Antibody edits against an archaeal AIG2-like protein

The target is an archaeal protein containing a gamma-glutamylcyclotransferase AIG2-like domain. Its site spans helices, loops and a little strand, mixing charged and hydrophobic side chains. All structures and outcomes here are computed predictions that no experiment has tested.

Target sequence: MADLVFVYGTLTDDEQVATLLDSYRFISDAVCTGLRRVDGRYPTLVPGESVTGRLLETDEIDRLDRYEGVERGLYHRLPVSLDPPVAATTATTTASVYLAAPNAVGLGSLDRHWPGEGGFADRVDSHLASTTIRPIRENG

Starting antibody Fv: VH: QVQLVQSGAEVKKPGASVKVSCKASGYTFTDYWIHWVRQAPGQGLEWMGYIDPYDDFAKYNEKFRGKATMTSDTSASTAYMELSSLRSDDTAVYYCARSETPPLPLDYWGQGTTVTVSS VL: DIVMTQSPSTLSASVGDRVTITCKASQDISYALAWYQQKPGKAPKLLISDADTLQSGVPSRFSGSGSGTEFTLTISSLQPDDFATYFCQQYYRFPLTFGQGTKLEIK

Here is the predicted structure of the unmutated complex.
């Protein structure tokens, strides 16, 4: 089963993805409302107005997880609502997004960008519940 | 601690093949990528590609696609690079080196394997 | 491909000198830059990652700085053991690319 990923950094470049994956397809450009990109040692997203990126479909999600260091706690892969749904074979209502862990990227202030009460993970989950990815329609 | 030990020097004739080994120790072999880097005589360093030993997934610098084949043997904690159809301009020192993802600095290197191709 | 250009190509200096080597990237690579030291007949050795982070065991006289397109390696007080060739390398995008090298010669 293929996974849908919203990418916003180096993975928006087809040549870079081709060096990481054997099987993939870019579905469309997309806008994520509710998050903005922070550039630093590694790109990530924090609460903000919006960010433009691309929707990437692949059945090799474990390879992206390894590249992003998910098992080492460098990035987390989290679902975000996708409206309207897209997919080649079935409608998909979410896309995964990679977000940097607060301490893993050397940006000690990442925690304070996430509003609300409770632990960091709970505040992120709460904010993502109101975050939406919208595909940008293409003619081709 | 972390160590990459490569196979010994090789002298080959044009048209032959060579397979260089890189044995890893002191860390979990399948947790890191192995890169191969070439250094021709009197020249700088040139990245050839990487292999992920977890599933033998390999990707190549376009310059070496078709020339190099990268594999690994997890039971032996060893990565391999085979060079085919050797030519005199393949004469170089070939290094293996490991990296995390991300970032991808090459934190430990093998000692290098000299491959000499002469008629 | 991202082209990495080092300057100078050769640098002669005396023990105790402060030396600086520059590495320029053909496009913005953020902080994704490493410095390596290579002595004759030996493999390169990682000195600095992420532009400014010293590898464990590297003497504190080595330091790195820069981001984006311009980076420097500094040796604050040159020692005899520092005679080597130094390479920068970007890992922002594939293919990974190295600078052409700077040979540091001790007078």
């Amino acid at each position: 089963m293929a996974d849908l990923v919203f990418v916003y950094g180096t993975l928006t470049d087809d040549e870079q993805v081709a060096t990481l994956l054997d099987s993939y397809r870019f579905i469309s450009d997309a806008v994520c409302t509710g998050l903005r990109r922070v550039d630093g040692r590694y790109p990530t997203l924090v609460p903000g107005e919006s960010v433009t990126g691309r929707l990437l479909e692949t059945d090799e999600i474990d390879r992206l997880d390894r590249y992003e260091g998910v098992e080492r706690g460098l990035y987390h892969r989290l679902p975000v609502s996708l409206d309207p749904p897209v997919a080649a074979t079935t409608a998909t209502t979410t896309a995964s997004v990679y977000l940097a862990a607060p301490n893993a990227v050397g940006l000690g202030s990442l925690d304070r960008h996430w509003p609300g009460e409770g632990g960091f993970a709970d505040r992120v989950d709460s904010h993502l519940a109101s975050t939406t990815i919208r595909p940008i329609r293409e003619n081709g | 601690q972390v160590q990459l030990v490569q196979s010994g020097a090789e002298v080959k004739k044009p048209g032959a093949s060579v397979k260089v080994s890189c044995k890893a120790s002191g860390y979990t072999f399948t947790d890191y990528w192995i890169h191969w880097v070439r250094q021709a005589p009197g020249q700088g360093l040139e990245w050839m590609g990487y292999i992920d030993p977890y599933d033998d997934f390999a990707k190549y610098n376009e310059k070496f696609r078709g020339k190099a084949t990268m594999t690994s043997d997890t039971s032996a904690s060893t990565a391999y690079m085979e060079l085919s159809s050797l030519r005199s301009d393949d004469t170089a020192v070939y290094y293996c080196a490991r990296s995390e993802t991300p970032p991808l600095p090459l934190d430990y290197w093998g000692q290098g394997t000299t491959v000499t191709v002469s008629s | 491909d991202i082209v990495m250009t080092q300057s100078p190509s050769t640098l002669s200096a005396s023990v105790g000198d402060r030396v600086t080597i520059t590495c320029k990237a053909s496009q913005d690579i953020s902080y994704a830059l490493a410095w390596y030291q290579q002595k004759p007949g030996k493999a390169p050795k990682l000195l600095i990652s992420d532009a400014d982070t010293l590898q464990s065991g590297v003497p504190s006289r080595f330091s790195g700085s820069g981001s984006g397109t311009e980076f420097t390696l500094t040796i604050s007080s040159l020692q005899p053991d520092d005679f080597a060739t130094y390479f920068c390398q970007q890992y922002y995008r594939f293919p990974l690319t190295f600078g052409q090298g700077t040979k540091l010669e001790i007078k």

Binder residues are marked VH or VL and numbered sequentially along each chain; unmarked residues are the target's. Each candidate is made from, and compared with, the best design so far, called the reference.

VL R93, in CDR-L3, lies against D13 and Q16 and forms a salt bridge with D13. Is there any binding benefit from VL R93L? Yes, a predicted benefit, and this candidate becomes the reference. Leucine gives up the salt bridge and rests on T10 and Q16, while neighbouring VL F94 also settles against Q16. Close packing seems to be worth more here than the charge pair.

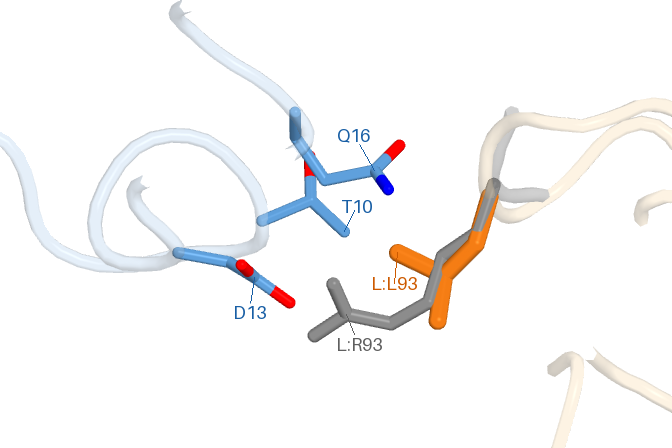
VL R93L beside T10, D13 and Q16, with the old side chain gray, the new one orange and target residues blue. Here and below, any dashes link polar atoms that lie close in one sampled model; only those that persist from model to model count as bonds in the text.

VH W33, in CDR-H1, sits against L20 and Y67. Would VH W33M leave binding unaffected? No, predicted binding drops sharply, and the reference stands. The candidate cannot be placed on the target with confidence. A slender, flexible methionine probably cannot replace the broad ring covering these hydrophobic residues.

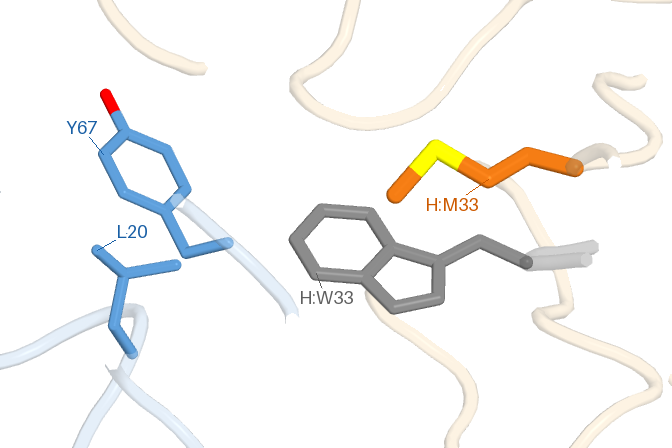
VH W33M with target residues L20 and Y67.

VH P102, in CDR-H3, touches Y67 and E68. What is the binding consequence of VH P102A? Greatly reduced binding is predicted, so proline stays. No reliable arrangement of the complex emerges. Alanine offers less surface and frees the backbone, which may cost the loop its fitting shape.

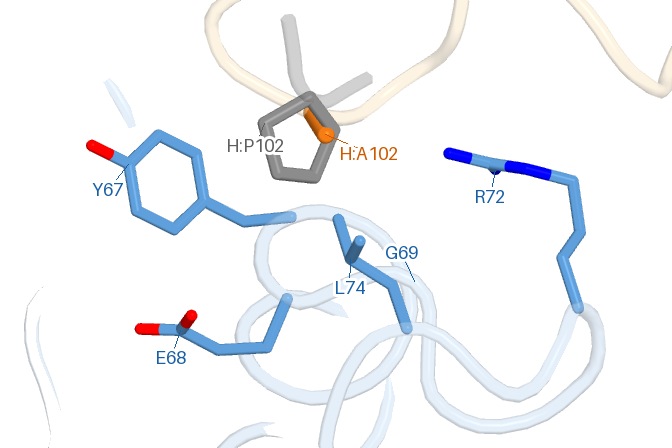
VH P102A amid Y67, E68, R72 and L74.

VH E100, also in CDR-H3, forms a salt bridge with R72. How does VH E100L affect recognition of the target? Predicted recognition suffers, and the edit is dropped. Leucine lies against R72 and L74, and nearby contacts shift: among other changes, VH W33 trades L20 for R66, and VH T101 loses its hydrogen bond to the R66 backbone. The new packing apparently does not repay the lost charge pair and this rearrangement.

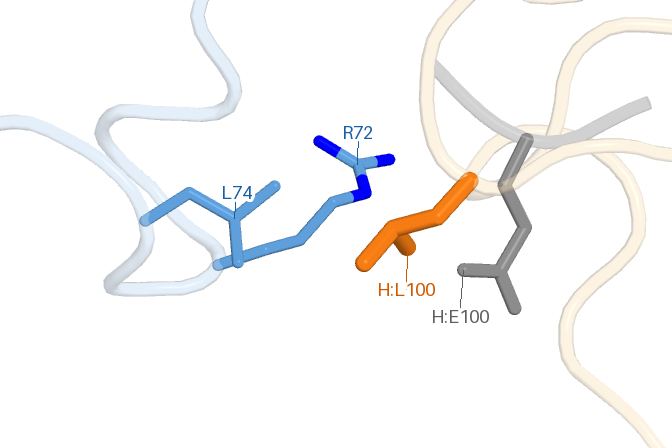
VH E100L next to R72 and L74.

VH Y54, in CDR-H2, leans on R66. Does binding gain anything from VH Y54V? No, it is a severe predicted liability, and the reference is unchanged. The binder's position becomes uncertain. Valine is probably too short to support the arginine as an aromatic face can.

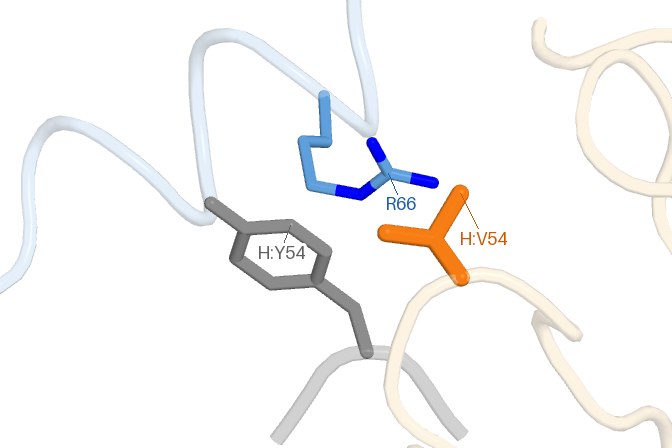
VH Y54V beside R66.

VH Y50, in the same loop, hydrogen-bonds to the backbone of T19. Is it true that VH Y50I would make no difference? No, modelled binding falls steeply, so tyrosine is retained. There is no dependable bound structure to inspect, but isoleucine lacks both the hydroxyl and the reach for that bond, a plausible cause.

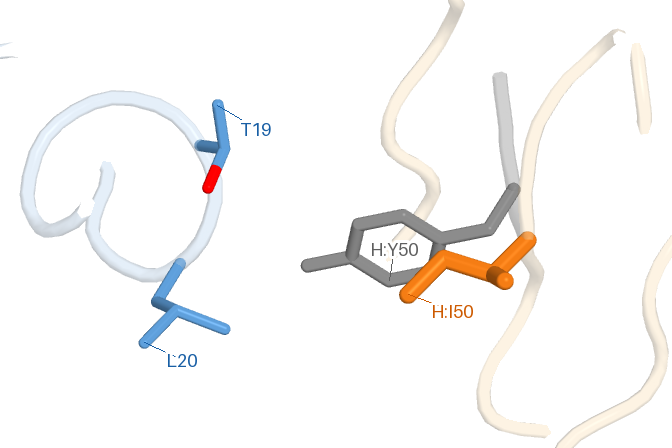
VH Y50I near T19 and L20.

VL F94, in CDR-L3, covers Q16, T19 and L20, and its backbone hydrogen-bonds to Q16. What does VL F94L mean for binding? Much weaker binding is expected, and the edit is set aside. The candidate finds no convincing placement. Leucine is still hydrophobic, which suggests that this helix surface needs the ring's size or flatness too.

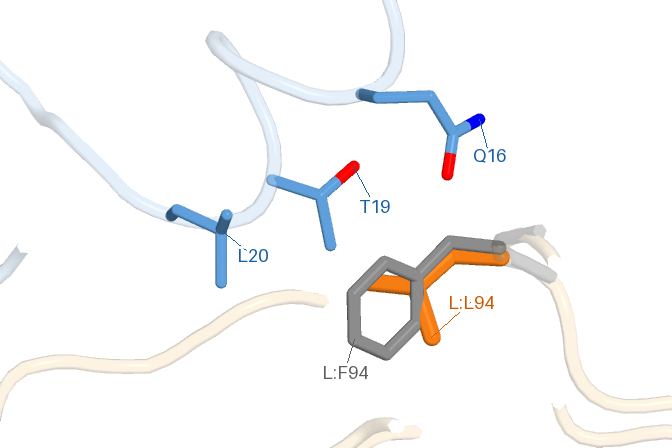
VL F94L laid onto the reference's pose, with Q16, T19 and L20.

VL T53, in CDR-L2, only grazes R41. What happens to recognition with VL T53I? It suffers badly in the prediction, and the reference holds. Isoleucine makes no consistent contact with the target, VL F94 loses its packing against Q16, and VL D1 is no longer near the like-charged E15. These small changes do not explain so large a loss.

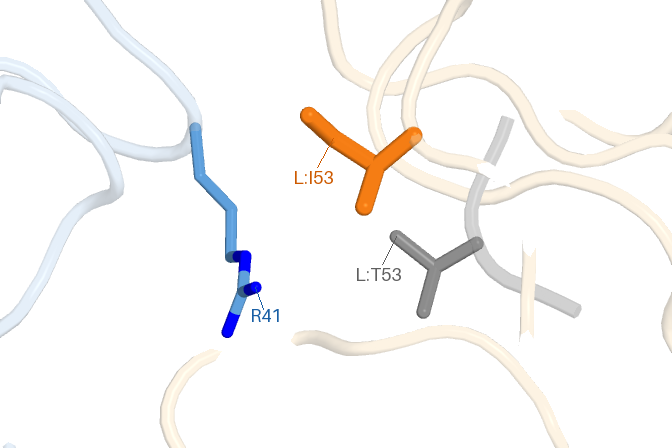
VL T53I beside R41.

The ring of VH Y54 rests against the positively charged R66. Is there any benefit from VH Y54D? None: it is predicted to be a major liability and is not kept. No trustworthy complex results, although aspartate could in principle pair with arginine. With valine also failing, the likely requirement is the large aromatic ring, for which an opposite charge is no substitute.

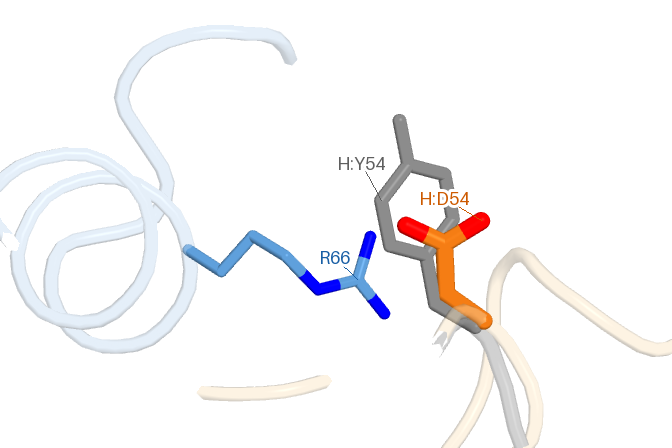
VH Y54D with target residue R66.

VL S30, in CDR-L1, hydrogen-bonds to the backbone of G40. Would binding be the same with VL S30L? No, predicted binding rises, and this candidate, which also carries VL R93L, becomes the reference. Leucine loses the hydrogen bond but reaches D39 and P43. Covering that surface probably gains more than a polar bond for which water competes.

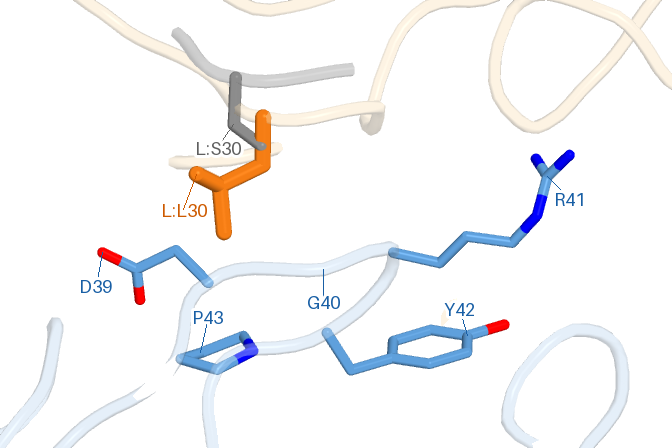
VL S30L along the target stretch from D39 to P43.

VH D52, in CDR-H2, makes a salt bridge with R66. How can the effect of VH D52E be summed up? Predicted binding is enhanced, and the edit joins the reference. Glutamate pairs with both R63 and R66, and VH D55 adds a salt bridge to R66. The extra methylene appears to carry the same charge to where both arginines can share it.

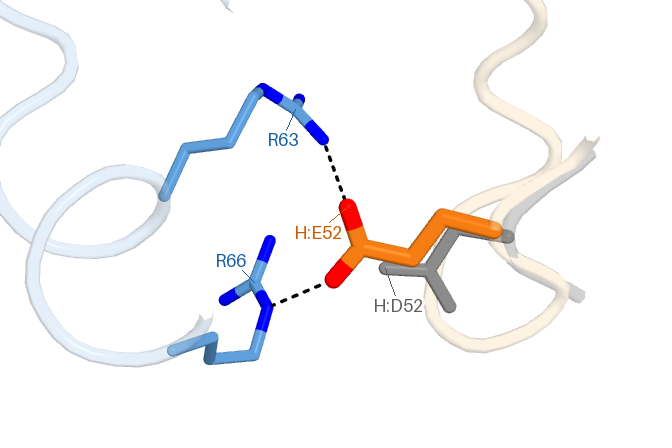
VH D52E facing R63 and R66.

VH K59, in CDR-H2, hydrogen-bonds to the backbones of A18 and L21, lies along T19 and forms a salt bridge with D22. How well is the target recognised after VH K59Q? Far less well in the prediction, so lysine remains. Glutamine keeps only the T19 contact, and new packing of VH E52 against R66 does not compensate. Lysine's long, charged side chain likely anchors the spot where the target's helix gives way to a loop.

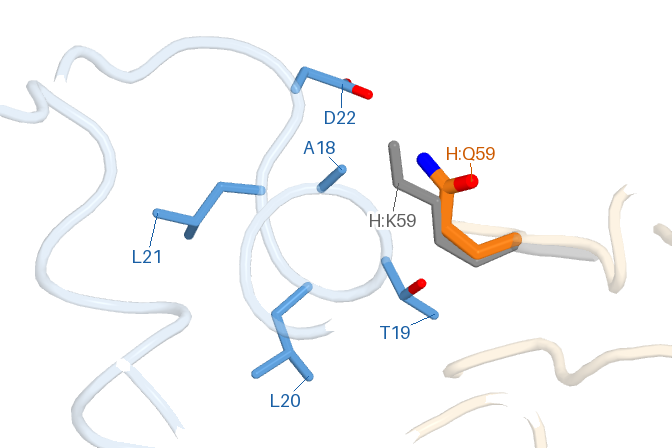
VH K59Q along the target stretch from A18 to D22.

VL Y31, in CDR-L1, lies over G40 and R41. Does VL Y31Q bring any benefit? Neither benefit nor harm is predicted, and the reference keeps tyrosine. Glutamine still touches R41 but leaves G40, while VL L93 picks up D13 and VL D1 comes near the like-charged E15. The ring seems dispensable, though small gains and losses may be cancelling.

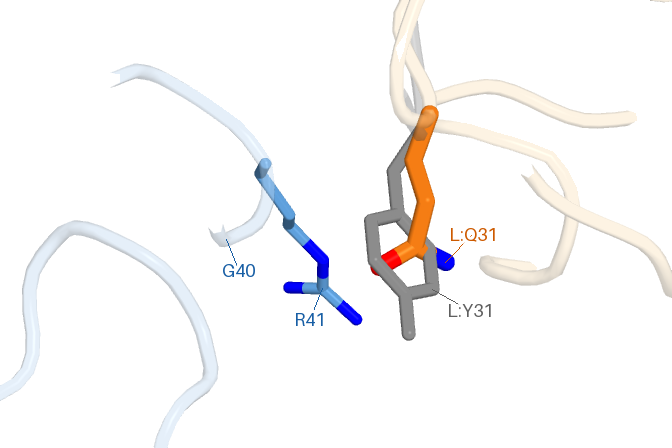
VL Y31Q next to G40 and R41.

VL L30 now sits against D39 and P43. Would VL L30F leave binding as it is? No, computed binding drops, and leucine stays. Phenylalanine keeps D39 but loses P43; elsewhere, VH T101 gains a hydrogen bond to the Y67 backbone. Since leucine outdoes both serine and phenylalanine, fit against P43 probably matters more than bulk.

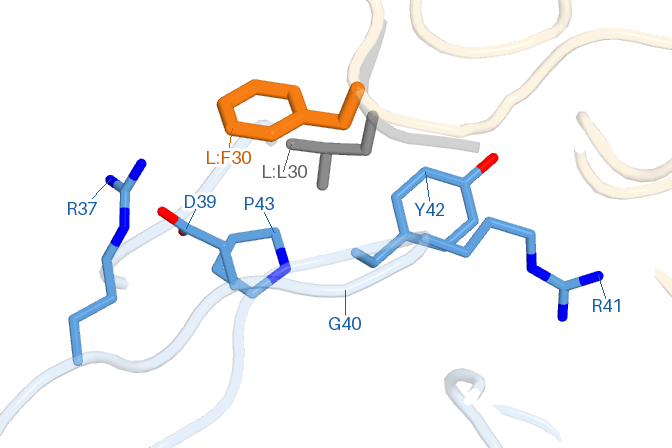
VL L30F with R37 and the stretch from D39 to P43.

The best design overall combines VH D52E with VL S30L/R93L. It is predicted to bind far better than the start, and its interface is modelled with confidence.

Final sequence: VH: QVQLVQSGAEVKKPGASVKVSCKASGYTFTDYWIHWVRQAPGQGLEWMGYIEPYDDFAKYNEKFRGKATMTSDTSASTAYMELSSLRSDDTAVYYCARSETPPLPLDYWGQGTTVTVSS VL: DIVMTQSPSTLSASVGDRVTITCKASQDILYALAWYQQKPGKAPKLLISDADTLQSGVPSRFSGSGSGTEFTLTISSLQPDDFATYFCQQYYLFPLTFGQGTKLEIK

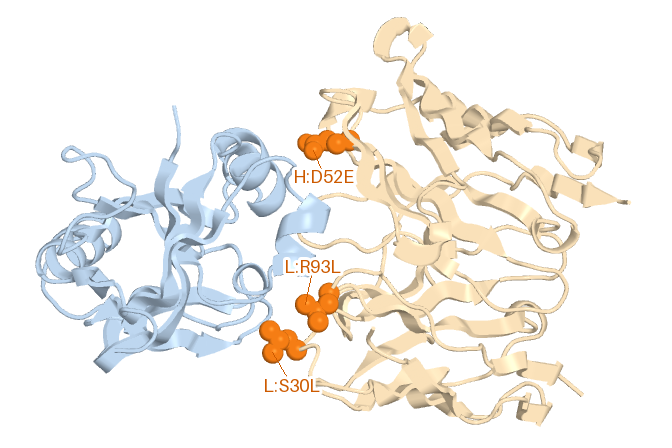
The whole final complex, with the target pale blue, the binder pale orange and the side chains that differ from the start as orange spheres.

What, then, does this target want from a binder? The predictions favor aromatic side chains against its helices: VH W33 on L20 and Y67, VH Y54 on R66, VH Y50 reaching the T19 backbone, and VL F94 across Q16, T19 and L20. They favor proline at VH 102 and well-placed charges, with glutamate at VH 52 for R63 and R66, lysine at VH 59 for D22 and the nearby backbone, and glutamate over leucine at VH 100. Leucine suits VL 30 and VL 93, while VL 31 accepts tyrosine or glutamine.

The predictions argue against trading the helix-facing rings for smaller side chains, neutralising VH K59, or enlarging VL 30 to phenylalanine. They also disfavor isoleucine at VL 53, a reminder that a residue with little target contact is not necessarily free to change.